A minibinder for ribosomal protein eL22, mutation by mutation

The starting design is a helical, 92-residue minibinder that lays its first helix against the large ribosomal subunit protein eL22, with its fourth helix alongside. All structures and binding effects described here are predicted by computer, not measured.

Target sequence: MSFRKKTKQVKKVNLGFKIDCSQPVEDKVILIGEFAEFLKSKIKVGGKLGNLGENITISNDDKKINVQSTIPFSKRYLKYLTKKYLKKQDLRNYLYVTSSDKNSYQLRYFNIQQDQAE

Starting binder: QPQPIEGLSEEERRENAARLRRRIRIHRYLKTEEARDVMEEYRGASRARRRELRQEIIAMYRRRFGVVISESDVRRAAADVAQEMEEEEAEQ

In silico complex, binder last:
Amino acid sequence: MSFRKKTKQVKKVNLGFKIDCSQPVEDKVILIGEFAEFLKSKIKVGGKLGNLGENITISNDDKKINVQSTIPFSKRYLKYLTKKYLKKQDLRNYLYVTSSDKNSYQLRYFNIQQDQAE
Amino acid sequence: QPQPIEGLSEEERRENAARLRRRIRIHRYLKTEEARDVMEEYRGASRARRRELRQEIIAMYRRRFGVVISESDVRRAAADVAQEMEEEEAEQ
Repeated sequence: MSFRKKTKQVKKVNLGFKIDCSQPVEDKVILIGEFAEFLKSKIKVGGKLGNLGENITISNDDKKINVQSTIPFSKRYLKYLTKKYLKKQDLRNYLYVTSSDKNSYQLRYFNIQQDQAE
Repeated sequence: QPQPIEGLSEEERRENAARLRRRIRIHRYLKTEEARDVMEEYRGASRARRRELRQEIIAMYRRRFGVVISESDVRRAAADVAQEMEEEEAEQ
């Protein structure tokens, strides 16, 4: 083998996602910092270590999670991890994850009947 | 009324959120070790026995937190916790 082809440069992407946790955070049902740390610990990149912070950045303000990625990362994967967090926090029967925009999710309470006498 | 469904809908949303917050607190309590024995009995109990156990849960909650909770909220939360316990065993 007299010559090896140059390896193809890895293409970087610029993906941004948001999870709006306003209601459960205001109600003290969720701690935004704990949710951010959960996401940092559970995201897998190539099936390897869950702490490739250079490719994926998790940040938050007081109400919302921001996910930035320079590698392929699906919105559906983020929904899966969010549901996993809700289960860990005993919240799966009370909150659901809904798409609020092209790249955004929102946590909303399930709607239950207000008047039990009906 | 000049304010139609919108005003009532917001009040309904606030009451919905408040009731869900109460159920979340009860749900979390029922998963503690203090409630383990009552919930183990609850999941296998008859409808009549479950009603008795819900009264016991209300009393336990009052002793722990000083708060009176409704039978309806306890019934909903206990049903959810019991279902979770069944699902967890089925995954074994």

Along helix 1, Ala17, Leu20 and Ile24 meet a largely hydrophobic surface formed by the target's Val29, Leu91, Tyr94, Tyr109 and Ile112, with polar contacts on either side. Each round mutates the parent sequence, meaning the best binder so far, and is compared with it.

What happens with Arg21Leu, which replaces a helix 1 arginine salt-bridged to target Asp27? The prediction comes out about level, and the parent sequence stays. Leucine still rests against that aspartate, suggesting that the charge pair adds little.

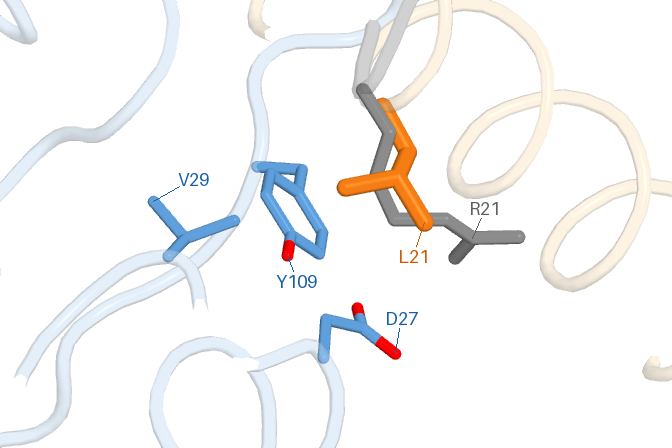
Arg21Leu beside target Asp27, Val29 and Tyr109, with the old side chain gray, the new one orange and target residues blue. Throughout, dashed lines are the polar contacts of just the one model drawn; only those that persist from model to model count as bonds in the text.

How does Ala17Val fare, where the alanine lies against target Tyr109? It comes out far behind, and the binder cannot be placed with confidence. Valine's branched side chain may need more room than this spot offers.

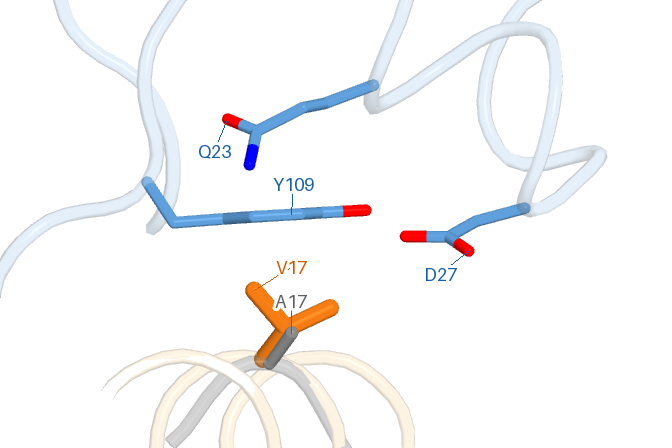
Ala17Val laid onto the parent's pose, near target Gln23, Asp27 and Tyr109.

What about His27Asn/Lys31Arg/Asp80Val, changing a hydrogen bond partner of target Tyr94, a salt bridge partner of target Asp90 and a helix 4 contact with target Asn93? The trio falls far behind in the prediction. No reliable binding arrangement emerges, and no single mutation can be blamed.

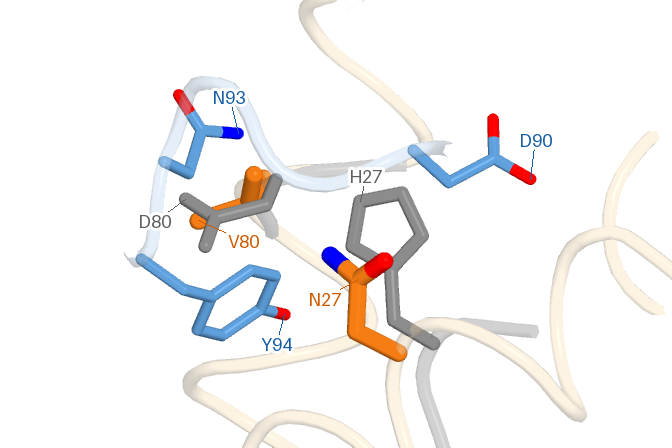
His27Asn and Asp80Val laid onto the parent's pose, with target Asp90, Asn93 and Tyr94.

In helix 1, Glu15 has no steady partner, Asn16 hydrogen-bonds to the backbone of target Phe110 and Ile112, and Arg23 touches target Tyr94 and Ile112. What does Glu15Arg/Asn16Ala/Arg23Leu do? It comes out behind. Leu23 keeps both contacts, while Arg15 and Ala16 hold none, making the lost backbone bonds the likeliest cause.

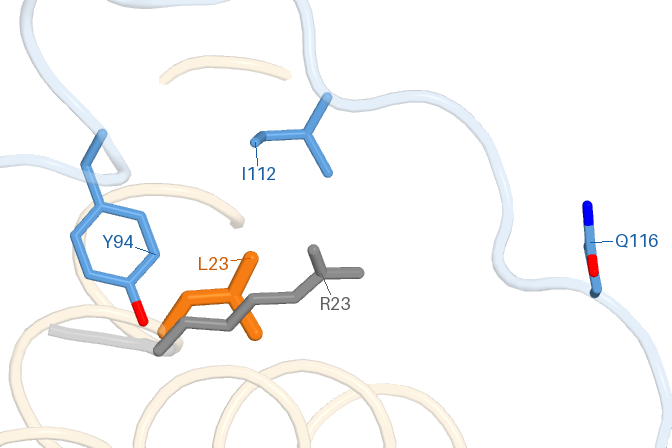
Arg23Leu with target Tyr94, Ile112 and Gln116.

Where does Arg28Trp land, given that this helix 1 arginine bonds to the backbone of target Val29 and Gln89? Far behind, with no dependable model of the complex. A rigid indole probably cannot reproduce arginine's reach and multiple hydrogen bond donors.

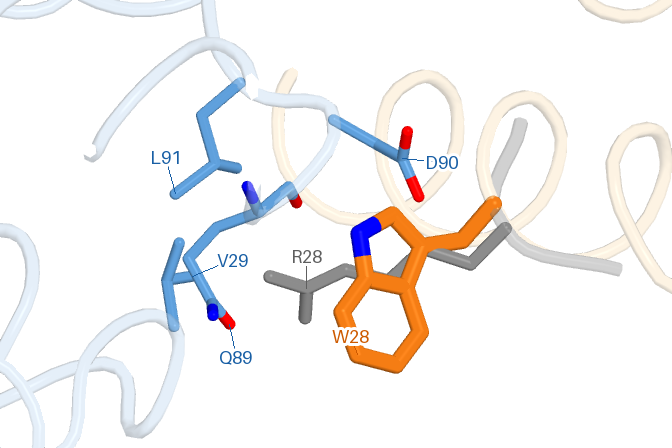
Arg28Trp laid onto the parent's pose, near target Val29, Gln89, Asp90 and Leu91.

What follows from Asn16Met, which swaps the amide bonded to target Phe110 and Ile112 for a flexible hydrophobic chain? The prediction puts it far behind and leaves the binder's placement uncertain. Methionine cannot make the same backbone hydrogen bonds, which may explain the drop.

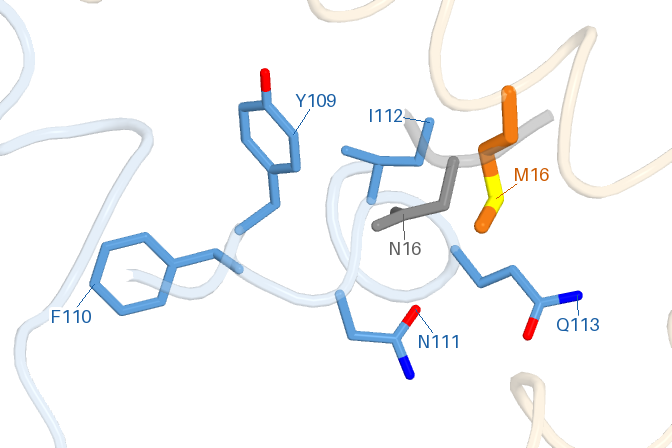
Asn16Met beside the target stretch from Tyr109 to Gln113.

How does Asp80Tyr do, at the helix 4 position touching target Asn93? It comes out ahead and becomes the parent sequence. Tyrosine keeps that contact and adds target Tyr94, while binder Arg76 settles against target Asp115. An uncharged side chain that reaches the target's ring seems to suit this site better than a carboxylate.

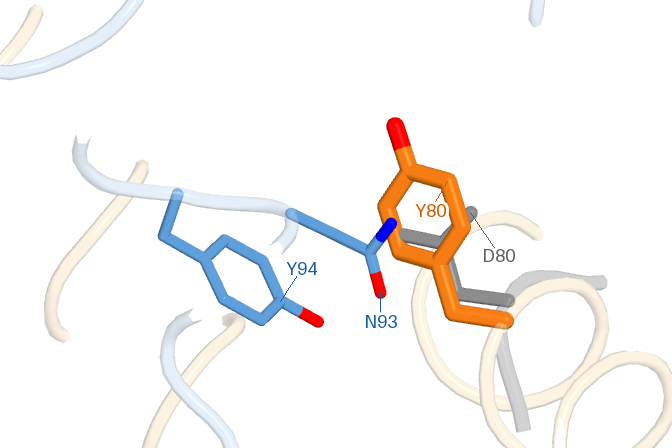
Asp80Tyr with target Asn93 and Tyr94.

The binder's loop residue Pro4 touches target Tyr96, Arg23 pairs with target Asp115, and Tyr80 lies against target Asn93 and Tyr94. What comes of Pro4Glu/Arg23Met/Tyr80Leu? The variant ends up behind. Packing at all three sites largely survives, but Met23 and binder Arg76 make no salt bridge to target Asp115, a possible reason for the decline.

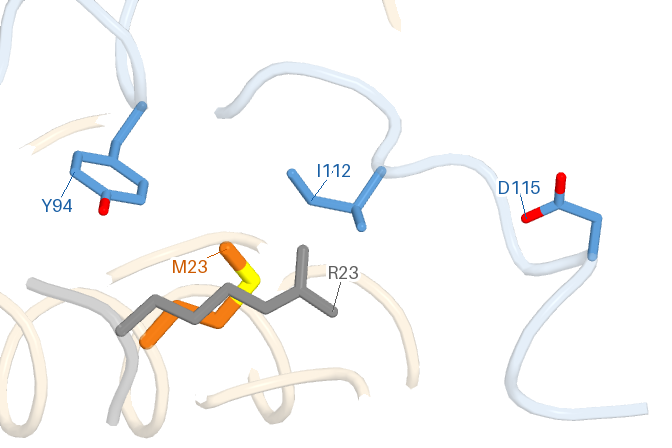
Arg23Met with target Tyr94, Ile112 and Asp115.

What does Leu20Ile change, where leucine sits among target Tyr94, Tyr109, Phe110 and Ile112? It moves ahead in the prediction and is carried forward. Isoleucine touches the same group except Phe110. The contacts do not explain the gain, though branching nearer the backbone might fit better.

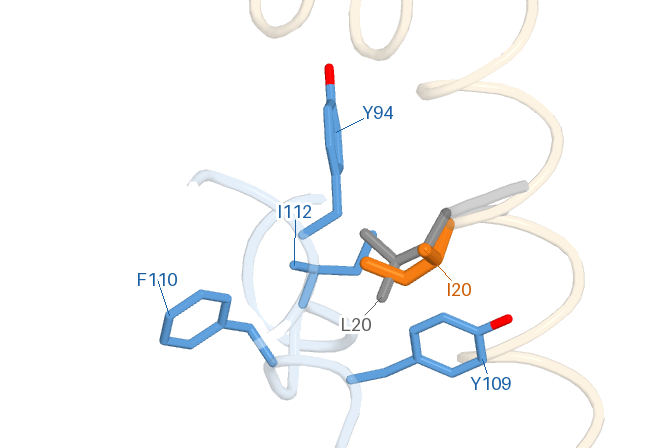
Leu20Ile among target Tyr94, Tyr109, Phe110 and Ile112.

How does Ala17Val behave on this parent sequence, with alanine still against target Tyr109? It comes out behind. Valine now touches target Asp27 as well as Tyr109, but the extra contact may amount to crowding.

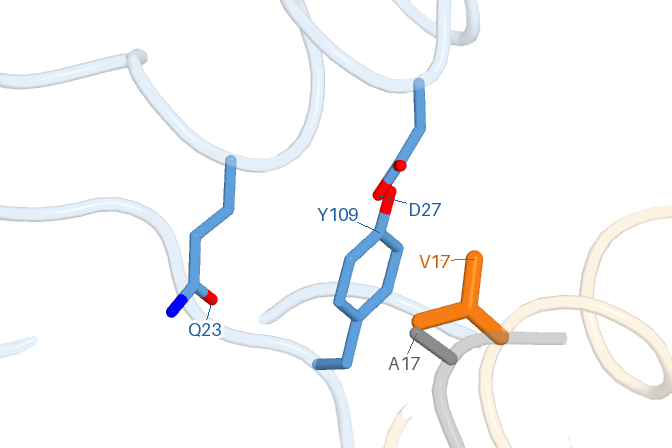
Ala17Val with target Gln23, Asp27 and Tyr109.

What about Asn16Arg/His27Leu/Arg76Leu, replacing residues bonded to the target's backbone, Tyr94 and Asp115, respectively? The result is far behind. The binder shifts, with Arg16 bridging to target Asp27, Leu27 touching target Asp90, and Leu76 meeting target Gln114 and Ala117. Binder Ala17 leaves target Tyr109 and Ile20 leaves target Ile112, so the new contacts appear to cost central packing.

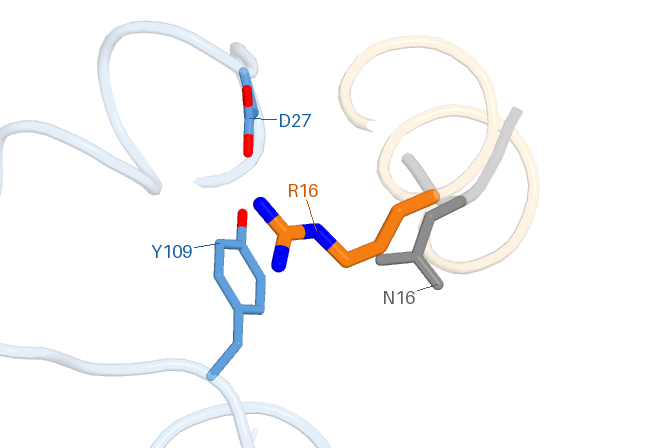
Asn16Arg with target Asp27 and Tyr109, the old binder laid onto the new pose.

Binder Arg23 touches target Tyr94 and Ile112 and pairs with Asp115, Tyr80 meets target Asn93 and Tyr94, and Glu84 in helix 4 sits near the similarly charged target Asp90. Where does Arg23Tyr/Tyr80Asn/Glu84Arg come out? Ahead, and all three mutations join the parent sequence. Tyr23 keeps the packing without the salt bridge, Asn80 adds a hydrogen bond to target Tyr94, and Arg84 bridges to target Asp90 despite the target's nearby Lys87. Turning repulsion into attraction plausibly helps, though this round cannot divide the credit.

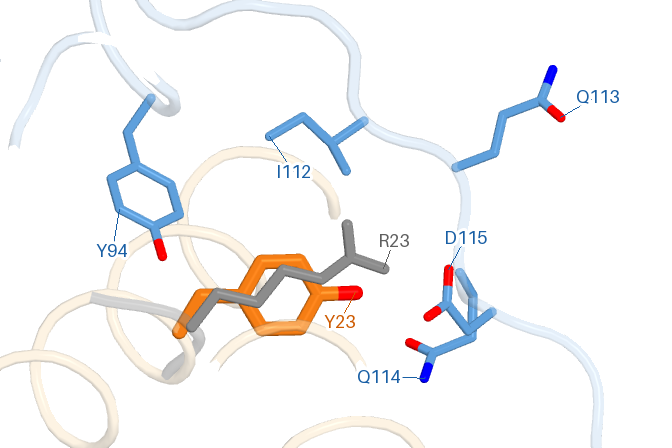
Arg23Tyr with target Tyr94 and Ile112 through Asp115.

What does Tyr23Leu do to the site facing target Tyr94 and Ile112? The two designs are roughly even in the prediction, so tyrosine stays. Leucine reaches both partners, implying that an aromatic ring is optional here.

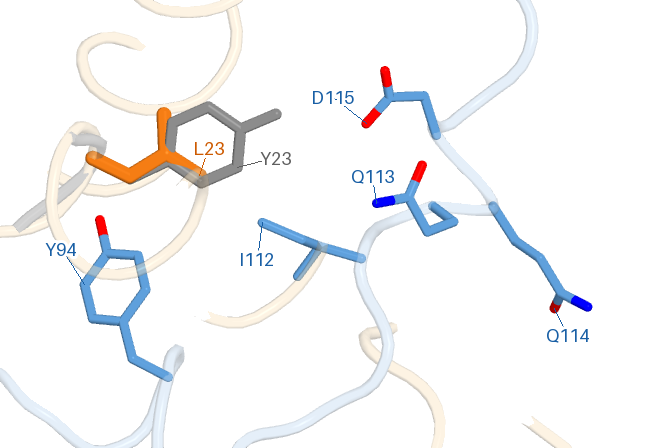
Tyr23Leu with target Tyr94 and Ile112 through Asp115.

How does Asn16Glu/Tyr23Val/Arg47Lys fare, altering the backbone-binding amide, that same tyrosine and a helix 3 salt bridge to target Glu118? It drops far behind. Glu16 and Lys47 find no steady partners, and the shorter Val23 reaches only target Tyr94. Any of these losses could matter, though the first matches earlier trouble with replacing Asn16.

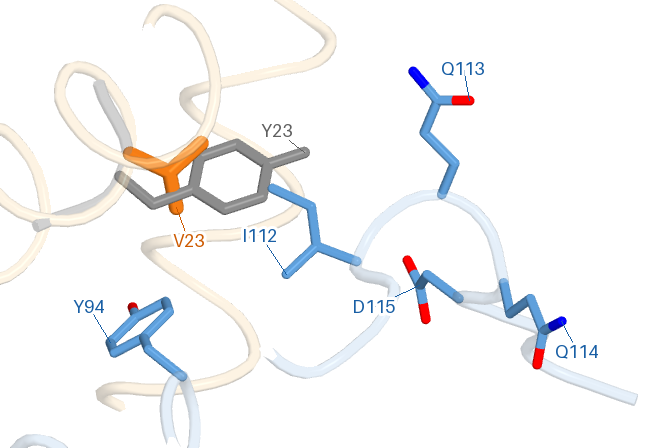
Tyr23Val with target Tyr94 and Ile112 through Asp115.

Binder Arg28 bonds to the backbone of target Val29, while Lys31 pairs with target Asp90 and Glu88 lies near that same acid. What is the effect of Arg28Met/Lys31Asn/Glu88Asn? The prediction places it far behind, without a trustworthy bound position. Losing two positively charged anchors probably outweighs any relief from repulsion.

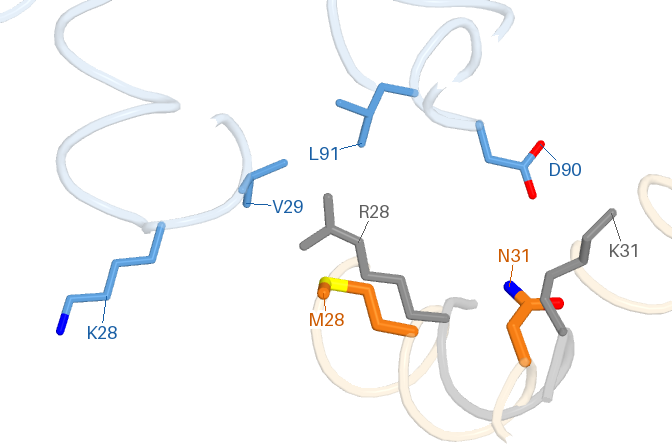
Arg28Met and Lys31Asn near target Lys28, Val29, Asp90 and Leu91.

What happens with Asn80Tyr, returning tyrosine to the position now hydrogen-bonded to target Tyr94? It comes out behind. Tyrosine touches target Asp90 and bonds to the backbone of target Asn93, but neither it nor binder His27 bonds to target Tyr94. Although tyrosine beat aspartate earlier, the compact amide seems to support this polar network better.

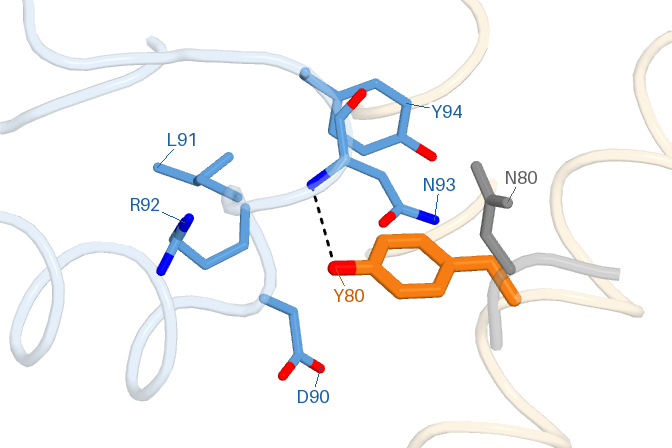
Asn80Tyr beside the target stretch from Asp90 to Tyr94.

What of Ile20Gln/Arg21Met/Arg76Trp, which changes the isoleucine among target Tyr94, Tyr109 and Ile112 and the arginines paired with target Asp27 and Asp115? This set falls behind. Gln20 bonds to the backbone of target Phe110 but leaves Tyr94 and Ile112, while Met21 and Trp76 offer packing in place of salt bridges. A polar group in the hydrophobic center is one plausible cost.

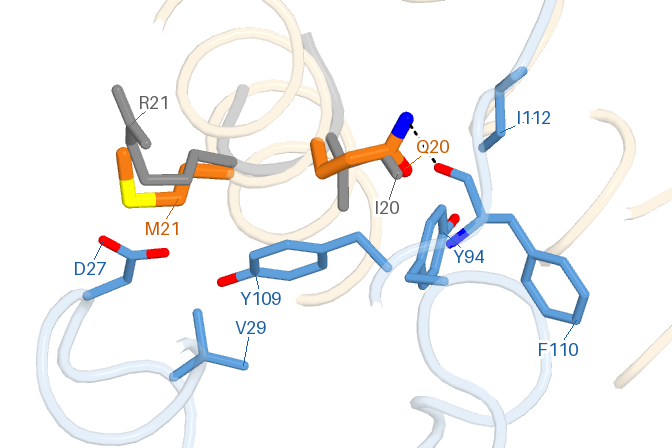
Ile20Gln and Arg21Met with target Asp27, Tyr94, Tyr109, Phe110 and Ile112.

How does Arg19Tyr do, where the helix 1 arginine bonds to the backbone of target Ile112 and touches target Gln114? It lands far behind, and the modelled complex is too uncertain to read. Arginine's long, flexible hydrogen bond donor may help hold this target loop.

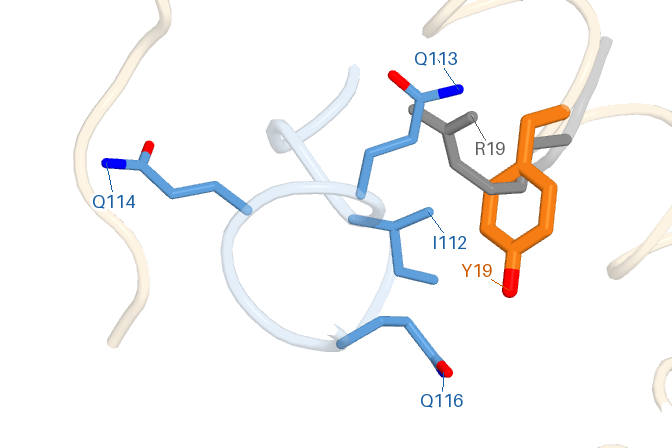
Arg19Tyr near target Ile112, Gln113, Gln114 and Gln116.

What does Ile24Leu do, where isoleucine nestles against target Val29, Leu91 and Tyr94? It comes out far behind in the prediction. Leucine keeps all three neighbors, although binder His27 stops packing against target Tyr94 and some contacts with the target's tail change. Shape may matter, but the contacts hardly explain so large a drop.

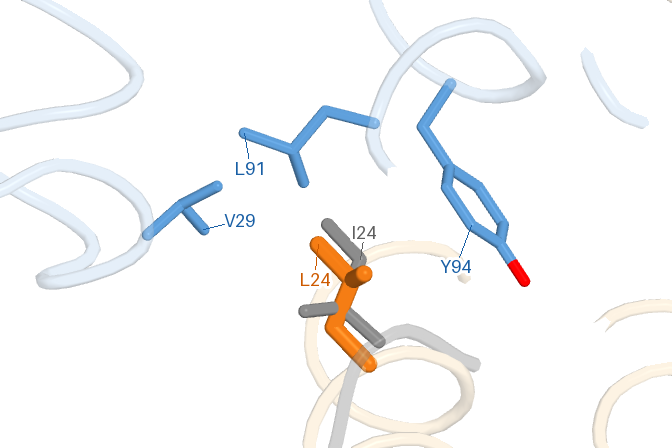
Ile24Leu among target Val29, Leu91 and Tyr94.

The best design overall carries Leu20Ile/Arg23Tyr/Asp80Asn/Glu84Arg. It comes out far ahead of the start in the prediction, with a confidently modelled interface.

Final binder: QPQPIEGLSEEERRENAARIRRYIRIHRYLKTEEARDVMEEYRGASRARRRELRQEIIAMYRRRFGVVISESDVRRAAANVAQRMEEEEAEQ

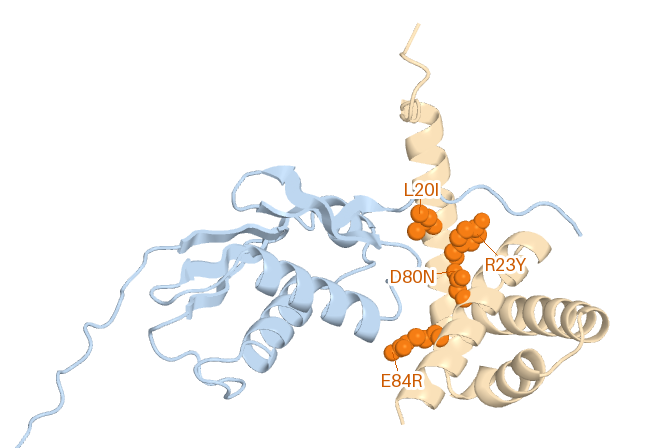
The whole final complex, with the target pale blue, the binder pale orange and side chains that differ from the start as orange spheres.

The predictions favor a binder whose first helix presents a closely fitted hydrophobic face: small Ala17 against target Tyr109, isoleucines at 20 and 24, and tyrosine or leucine at 23 against target Tyr94 and Ile112. Around it, they favor Asn16, Arg19 and Arg28 for hydrogen bonds to the target's backbone, and His27 and Asn80 for bonds to target Tyr94. In the best design, binder Lys31 and Arg84 pair with target Asp90, and arginines on helices 3 and 4 meet target Asp115 and Glu118, though none of those bridges is tested alone. The charge at binder position 21 appears dispensable.

They disfavor extra bulk at binder position 17, replacing the residues that hold the target's backbone, aspartate at 80 and, less certainly, a polar residue at 20 or an acid at 84. Even leucine and isoleucine are not interchangeable here, since isoleucine comes out ahead at both 20 and 24.